Side-chain swaps in a minibinder against a Lachnospiraceae HAD phosphatase

The target, a family IIIA HAD phosphatase: MKNKTFALFPRFSISSIYTLDFEKLYQKGYRALLFDIDNTLVLHDEPAREETVALFHRMQAAGFKTAVLSNNGVERVGAFQDRVRADLVIPNAGKPKAKAYLQAVEQFGIEKGQALFFGDQLFTDILGGNRAEVPTVLVKPMGKEKYFHILLKRILEKPFLLAYQRNHALFQEEITAVV

The 72-residue starting binder: SEEFERREYATLEELVREFFPYLRAAGVTEEEMDDLEGKLREFLRHPEKYVVPEDGKRFIRVALEELRKVRQ

This is the structural model for those sequences.
Amino acid sequence: MKNKTFALFPRFSISSIYTLDFEKLYQKGYRALLFDIDNTLVLHDEPAREETVALFHRMQAAGFKTAVLSNNGVERVGAFQDRVRADLVIPNAGKPKAKAYLQAVEQFGIEKGQALFFGDQLFTDILGGNRAEVPTVLVKPMGKEKYFHILLKRILEKPFLLAYQRNHALFQEEITAVV
Amino acid sequence: SEEFERREYATLEELVREFFPYLRAAGVTEEEMDDLEGKLREFLRHPEKYVVPEDGKRFIRVALEELRKVRQ
């Protein structure tokens, strides 16, 4: 708000969603977990594996509403959903626009601060969540980029990511304390 | 698809115009801006190394111009 670039900074960062303690997140008051697909849950263009299916089951068993918000089209998102059976999927989400994030919050009947969004890209995932005032978690990308426009995003984001990392100590405590 | 990729480059152009003016305010160093500029120029000098599409070349020229404005 005072400095536009803070909209590119995640509230938290983690190396992997597969190591989170979802019971502790629930105890802290979170109620919904929202995800990007590629390089967040699976390698780019890959289907959900058994460990991803098990992850969704663990989140749901802990009491969370689960959603997938993806800029991919209905075919990619639908195939992914057939495996993971999230409570909500939004293909063609239009990230970094806030609409899909706000739609998920409204559909789940929760407050914005009770959702967590997990993604690997500052310019889409983090910016969109911050515009929606939904807490964001930056996840380390799982693999290398296959497409030039995505590689270019990484290069453009890197200076901002490095600046974030120099100031990161103030934001990391809430998430890493529960793993 | 070509339409999806064209949309992605349009979005990148908007983001560069919105955020590059704030690179220094974000704490980005001159060395980091040198590295960014160098990588962008390398794509134009050696597009075959990365299979840089025409829409990508057009975008990179926009990004370099916005970076030049910041660094002047």

The site centred on a helical stretch of the target bearing hydrophobic Phe148, Leu152, Ile155, Leu156, Pro159 and Phe160, flanked by His149, Lys153 and Arg166. Alongside lay a patch formed by target Lys4, Thr5, Leu8, Phe123 and Leu127. All structures and binding changes here were predicted by computer, with nothing measured at the bench. Each candidate was compared with the template, meaning the best design up to that point, and every swap was in the binder.

1. Glutamate in place of Leu23, lysine in place of Leu36 and valine in place of Ile60 ranked far worse than the start. Leu23 had rested against target Phe160, Leu36 against target Ile155, Leu156 and Pro159, and Ile60 against target Phe148 and Leu152. The candidate could not be placed reliably, so its contacts were unknown. Putting charges on a greasy surface was the likely problem, though no swap was tested alone.

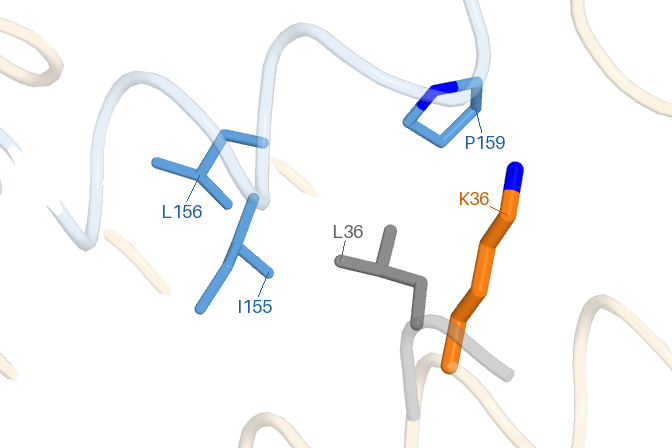
Lysine in place of Leu36, overlaid on the earlier pose near target Ile155, Leu156 and Pro159, with the old side chain gray, the new one orange and target residues blue. Only one of the repeated predictions is pictured each time, with dashes for its possible hydrogen bonds; the text follows the consensus of the predictions, so the two can differ.

2. Isoleucine in place of Phe19, glutamate in place of Leu23 and tryptophan in place of Glu32 came out far behind in the prediction. In the template, Phe19 had reached target Lys4, Leu8, Leu127 and Phe160, and Glu32 had formed a salt bridge with target Arg166. Again no trustworthy pose emerged. Glutamate at 23, shared with the previous candidate, was a reasonable but unproven suspect.

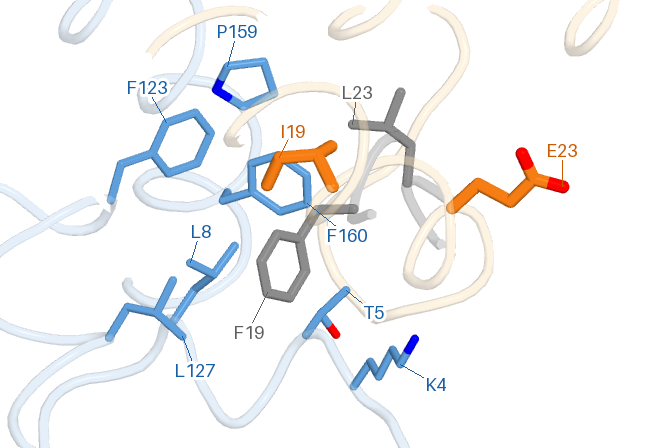
Isoleucine in place of Phe19 and glutamate in place of Leu23, overlaid on the earlier pose near target Leu8, Leu127 and Phe160.

3. With leucine in place of Tyr22, the candidate was expected to be a stronger binder. The tyrosine, in the loop after helix 1, had lain against target Lys4 and Thr5, whereas leucine found no consistent partner. Nearby, binder Phe19 gained target Ala7, and binder Ala26 shifted from target Thr5 to Phe6. Any benefit may therefore have come from the neighbours resettling. This candidate became the template.

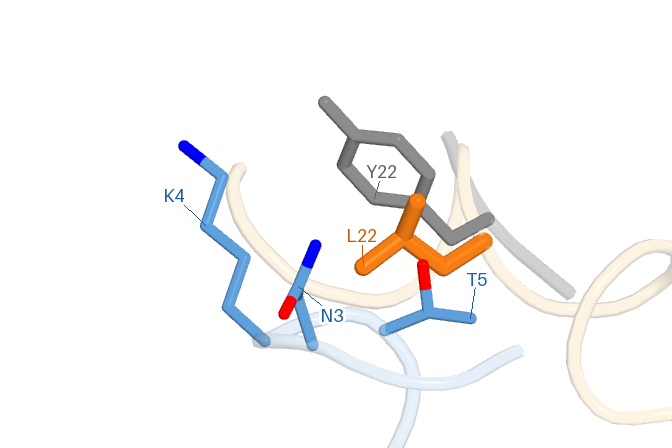
Leucine in place of Tyr22, beside target Asn3, Lys4 and Thr5.

4. Aspartate in place of Glu5 left the ranking essentially unchanged. This helix 1 glutamate had only grazed target His149, and the shorter aspartate made no lasting contact, so there was apparently little to lose. The swap was not kept.

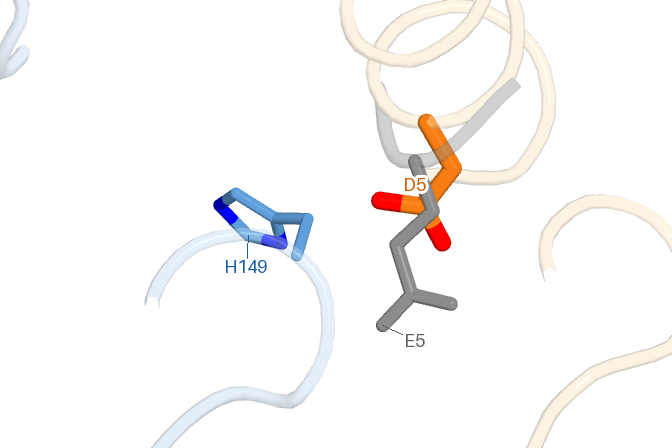
Aspartate in place of Glu5, near target His149.

5. A candidate with histidine in place of Leu15, glutamine in place of Glu32 and serine in place of Phe43 ranked worse. Histidine still met target Phe123, and glutamine replaced the salt bridge to target Arg166 with a hydrogen bond. On helix 2, Phe43 had spanned target Phe148, Leu152 and Ile155, but serine reached only Phe148. Lost hydrophobic cover and the lost charge pair could both have contributed.

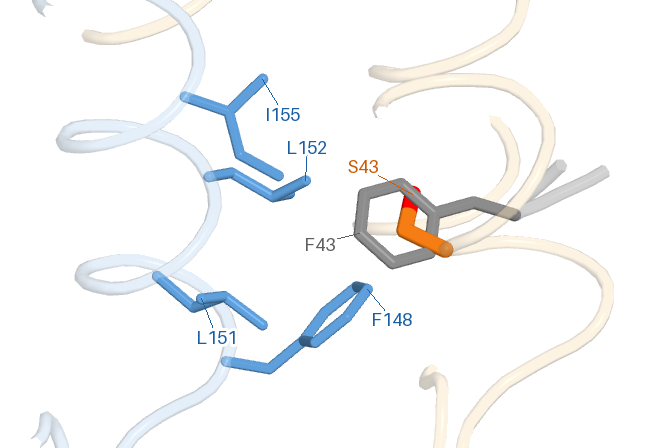
Serine in place of Phe43, facing target Phe148, Leu151, Leu152 and Ile155.

6. Phenylalanine in place of Leu12 came out level in the prediction. From helix 1, the leucine had touched target Lys153, and the larger ring added target His149 and Leu152. The position evidently had room for an aromatic, but the wider contact brought no advantage, and leucine stayed.

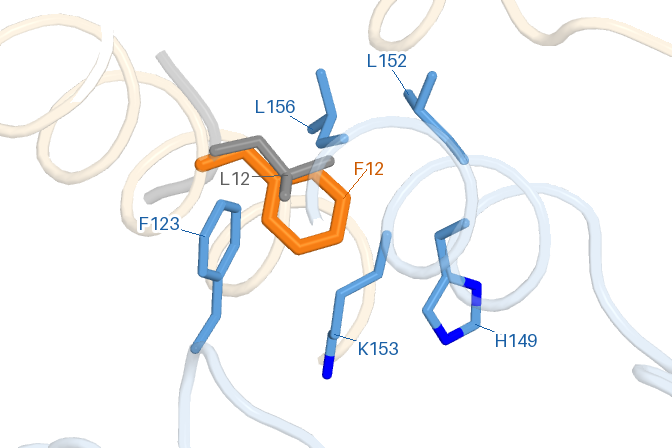
Phenylalanine in place of Leu12, among target His149, Leu152 and Lys153.

7. Weaker binding was expected from isoleucine in place of Leu15, asparagine in place of Phe19 and aspartate in place of Pro53. Isoleucine kept target Phe123 and added Pro96. Phe19 had contacted target Ala7, Leu8, Leu127 and Phe160, of which asparagine retained only Leu8. In the loop before helix 3, aspartate gave up the proline's contact with target Phe148. Reduced nonpolar contact was a plausible cause, but it could not be pinned on one position.

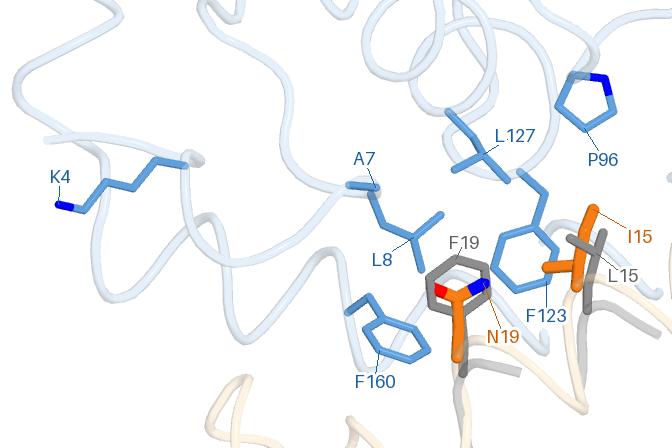
Asparagine in place of Phe19 and isoleucine in place of Leu15, with target Leu8, Pro96, Phe123 and Leu127.

8. Threonine in place of Glu8, serine in place of Ala26 and lysine in place of Glu32 put the candidate behind in the prediction. The salt bridges from Glu8 to target Lys153 and from Glu32 to target Arg166 both disappeared, and the new lysine brought a positive charge near that arginine. Serine, meanwhile, set a polar group beside target Phe160. Poorer charge matching seemed the simplest reading, although the serine may have shared the blame.

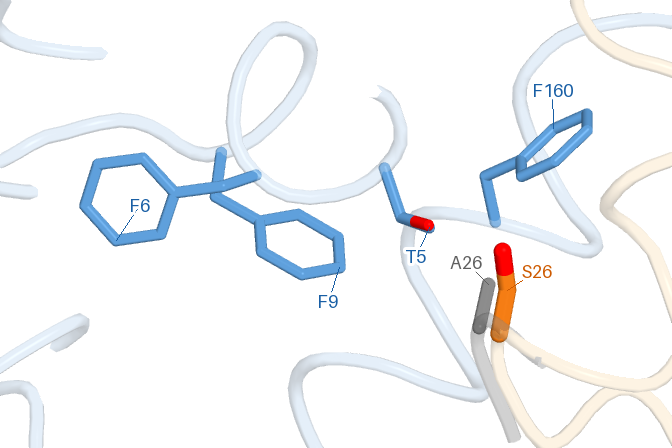
Serine in place of Ala26, near target Thr5, Phe6, Phe9 and Phe160.

9. Arginine in place of Tyr9 ranked about the same as the template. The helix 1 tyrosine had leaned on target His149, while arginine lay against target Phe148 and Leu152, presumably using the nonpolar part of its long side chain. It looked like an even trade and was not carried forward.

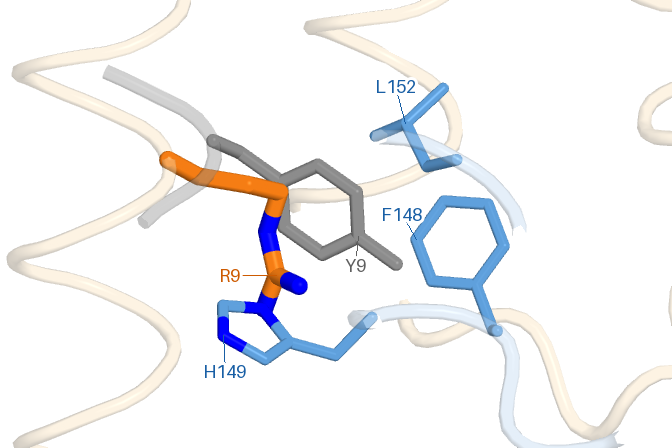
Arginine in place of Tyr9, alongside target Phe148, His149 and Leu152.

10. Alanine in place of Phe59 came out ahead in the prediction. From helix 3, the ring had contacted target Leu152 and Leu156, while alanine only brushed Leu152. However, binder Tyr9 gained target Phe148 and a hydrogen bond to the backbone of target His149, and binder Leu12 reached target Leu152. Removing bulk may have let helix 1 sit closer. The template now carried Leu22 and Ala59.

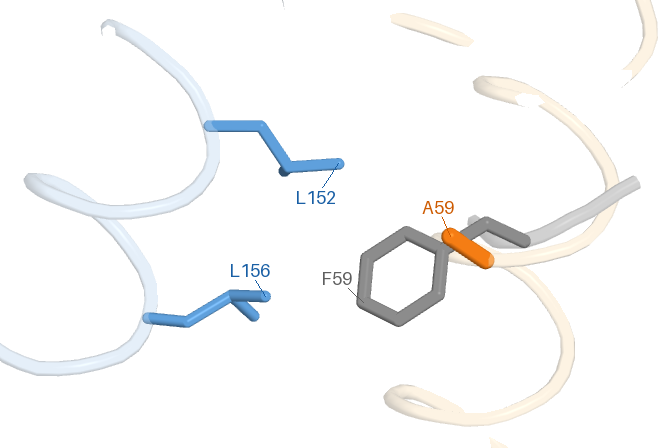
Alanine in place of Phe59, opposite target Leu152 and Leu156.

11. The ranking hardly moved with leucine in place of Glu5. Both side chains touched target His149. Together with the earlier aspartate, this suggested that neither charge nor length mattered much at this position. The template kept its glutamate.

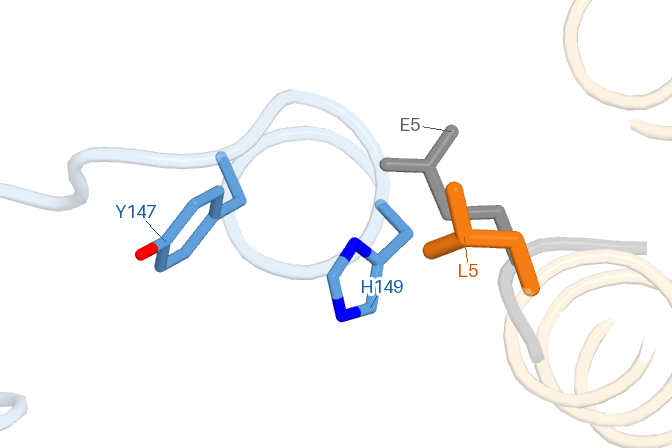
Leucine in place of Glu5, next to target Tyr147 and His149.

12. Tryptophan in place of Phe43 was expected to bind about as well as the template. It preserved the contacts with target Phe148 and Ile155 and extended to target Leu151 and Leu152. Phenylalanine perhaps already covered enough of this hydrophobic patch, and it was retained.

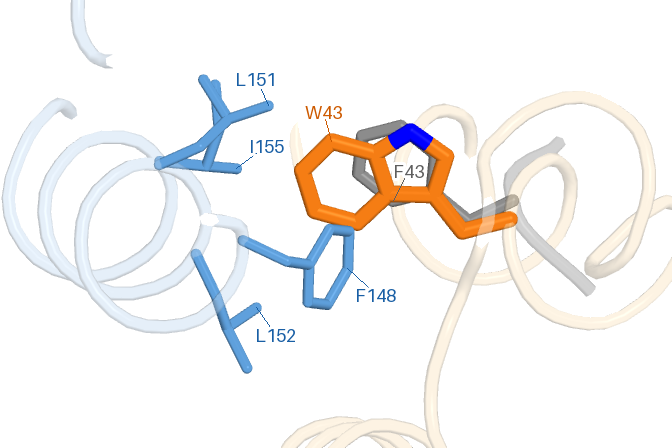
Tryptophan in place of Phe43, against target Phe148, Leu151, Leu152 and Ile155.

13. Methionine in place of Ile60 made no real difference to the prediction. Either residue reached from helix 3 to target Phe148 and Leu152, suggesting that a flexible hydrophobic chain served as well as a branched one. The template was left as it was.

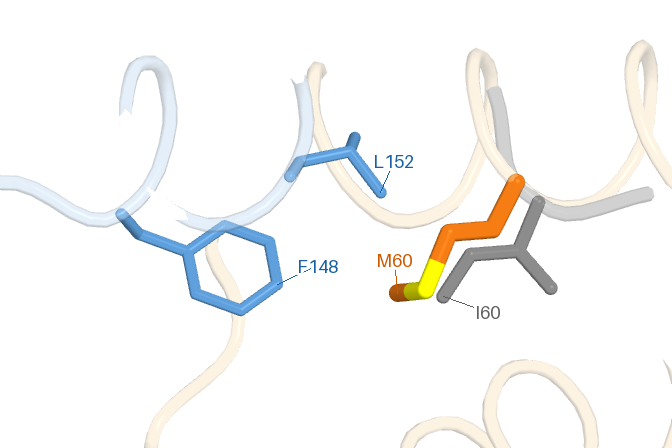
Methionine in place of Ile60, by target Phe148 and Leu152.

14. Valine in place of Leu15, tyrosine in place of Leu22 and valine in place of Ala59 ranked better. Val15 held target Phe123 and added Leu127, the restored Tyr22 moved from target Phe6 to Lys4 and Thr5, and Val59 made fuller contact with target Leu152. Binder Phe4 and Thr11 also picked up target Asn71 and Pro96, respectively. Since leucine had earlier beaten tyrosine at 22, either that preference depended on its surroundings or the valines outweighed it. All three swaps entered the template.

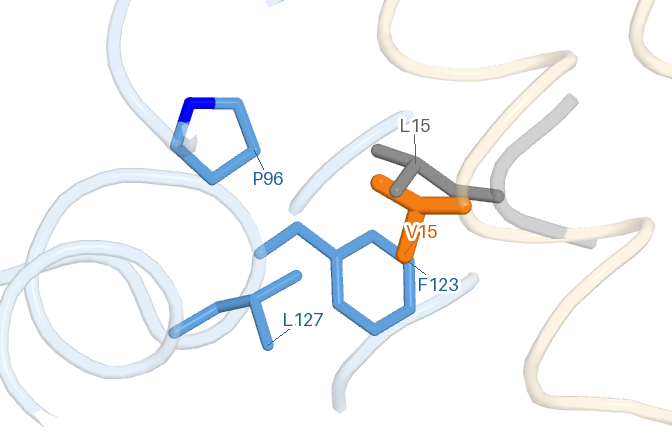
Valine in place of Leu15, with target Pro96, Phe123 and Leu127.

15. Arginine in place of Phe4, glutamine in place of Phe19 and glutamate in place of Asp55 came out roughly even in the prediction. Arginine exchanged a contact with target Asn71 for a hydrogen bond to Asn72, and position 55 had no regular partner either way. Phe19 had touched target Lys4, Thr5, Ala7, Leu8 and Leu127, but glutamine kept only Leu8, and binder Glu18 lost its salt bridge to target Lys4. The contacts did not explain why such losses cost so little, unless the arginine compensated. None of these swaps was kept.

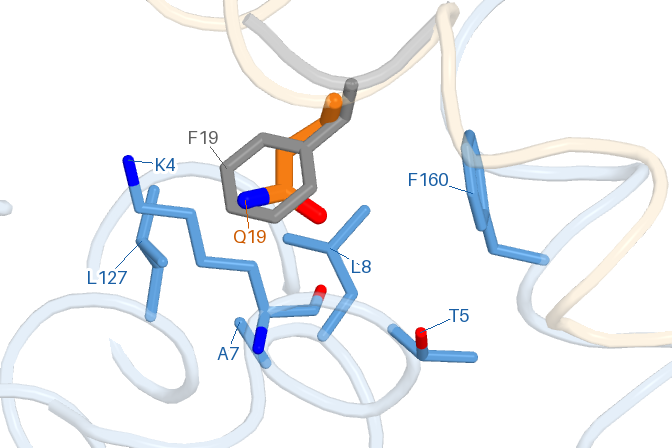
Glutamine in place of Phe19, amid target Lys4, Thr5, Ala7, Leu8 and Leu127.

The best design overall was candidate 14, which ranked far better than the start and had a confidently predicted interface. With Tyr22 restored, it differed from the start only by valine in place of Leu15 and valine in place of Phe59.

Its sequence: SEEFERREYATLEEVVREFFPYLRAAGVTEEEMDDLEGKLREFLRHPEKYVVPEDGKRVIRVALEELRKVRQ

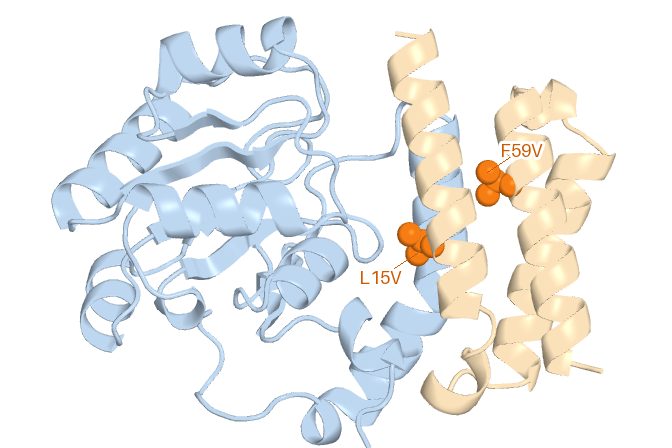
The whole final complex, with the target pale blue, the binder pale orange and the changed side chains, Val15 and Val59, as orange spheres.

The predictions favored a hydrophobic binder face over the target stretch from Phe148 to Phe160, supplied by binder Leu12, Val16, Phe20, Leu23, Leu36, Phe43, Pro53 and Ile60. More bulk was not rewarded: larger rings at 12 and 43 changed little, and at 59 alanine beat phenylalanine, with valine appearing in the best design. That design also set a compact valine at 15 against target Phe123 and Leu127, and kept binder Glu8, Glu18 and Glu32 paired with target Lys153, Arg131 and Arg166, respectively.

Binder positions 5 and 9 tolerated the alternatives tried, while the evidence at 19 and 22 was mixed, and Phe19 was replaceable in one combination despite its broad contacts. The predictions disfavored candidates that put charges at 23 and 36, serine at 43 or aspartate at 53, or that removed the acids at 8 and 32. Those warnings all came from combined swaps, so they applied more firmly to the combinations than to any single residue.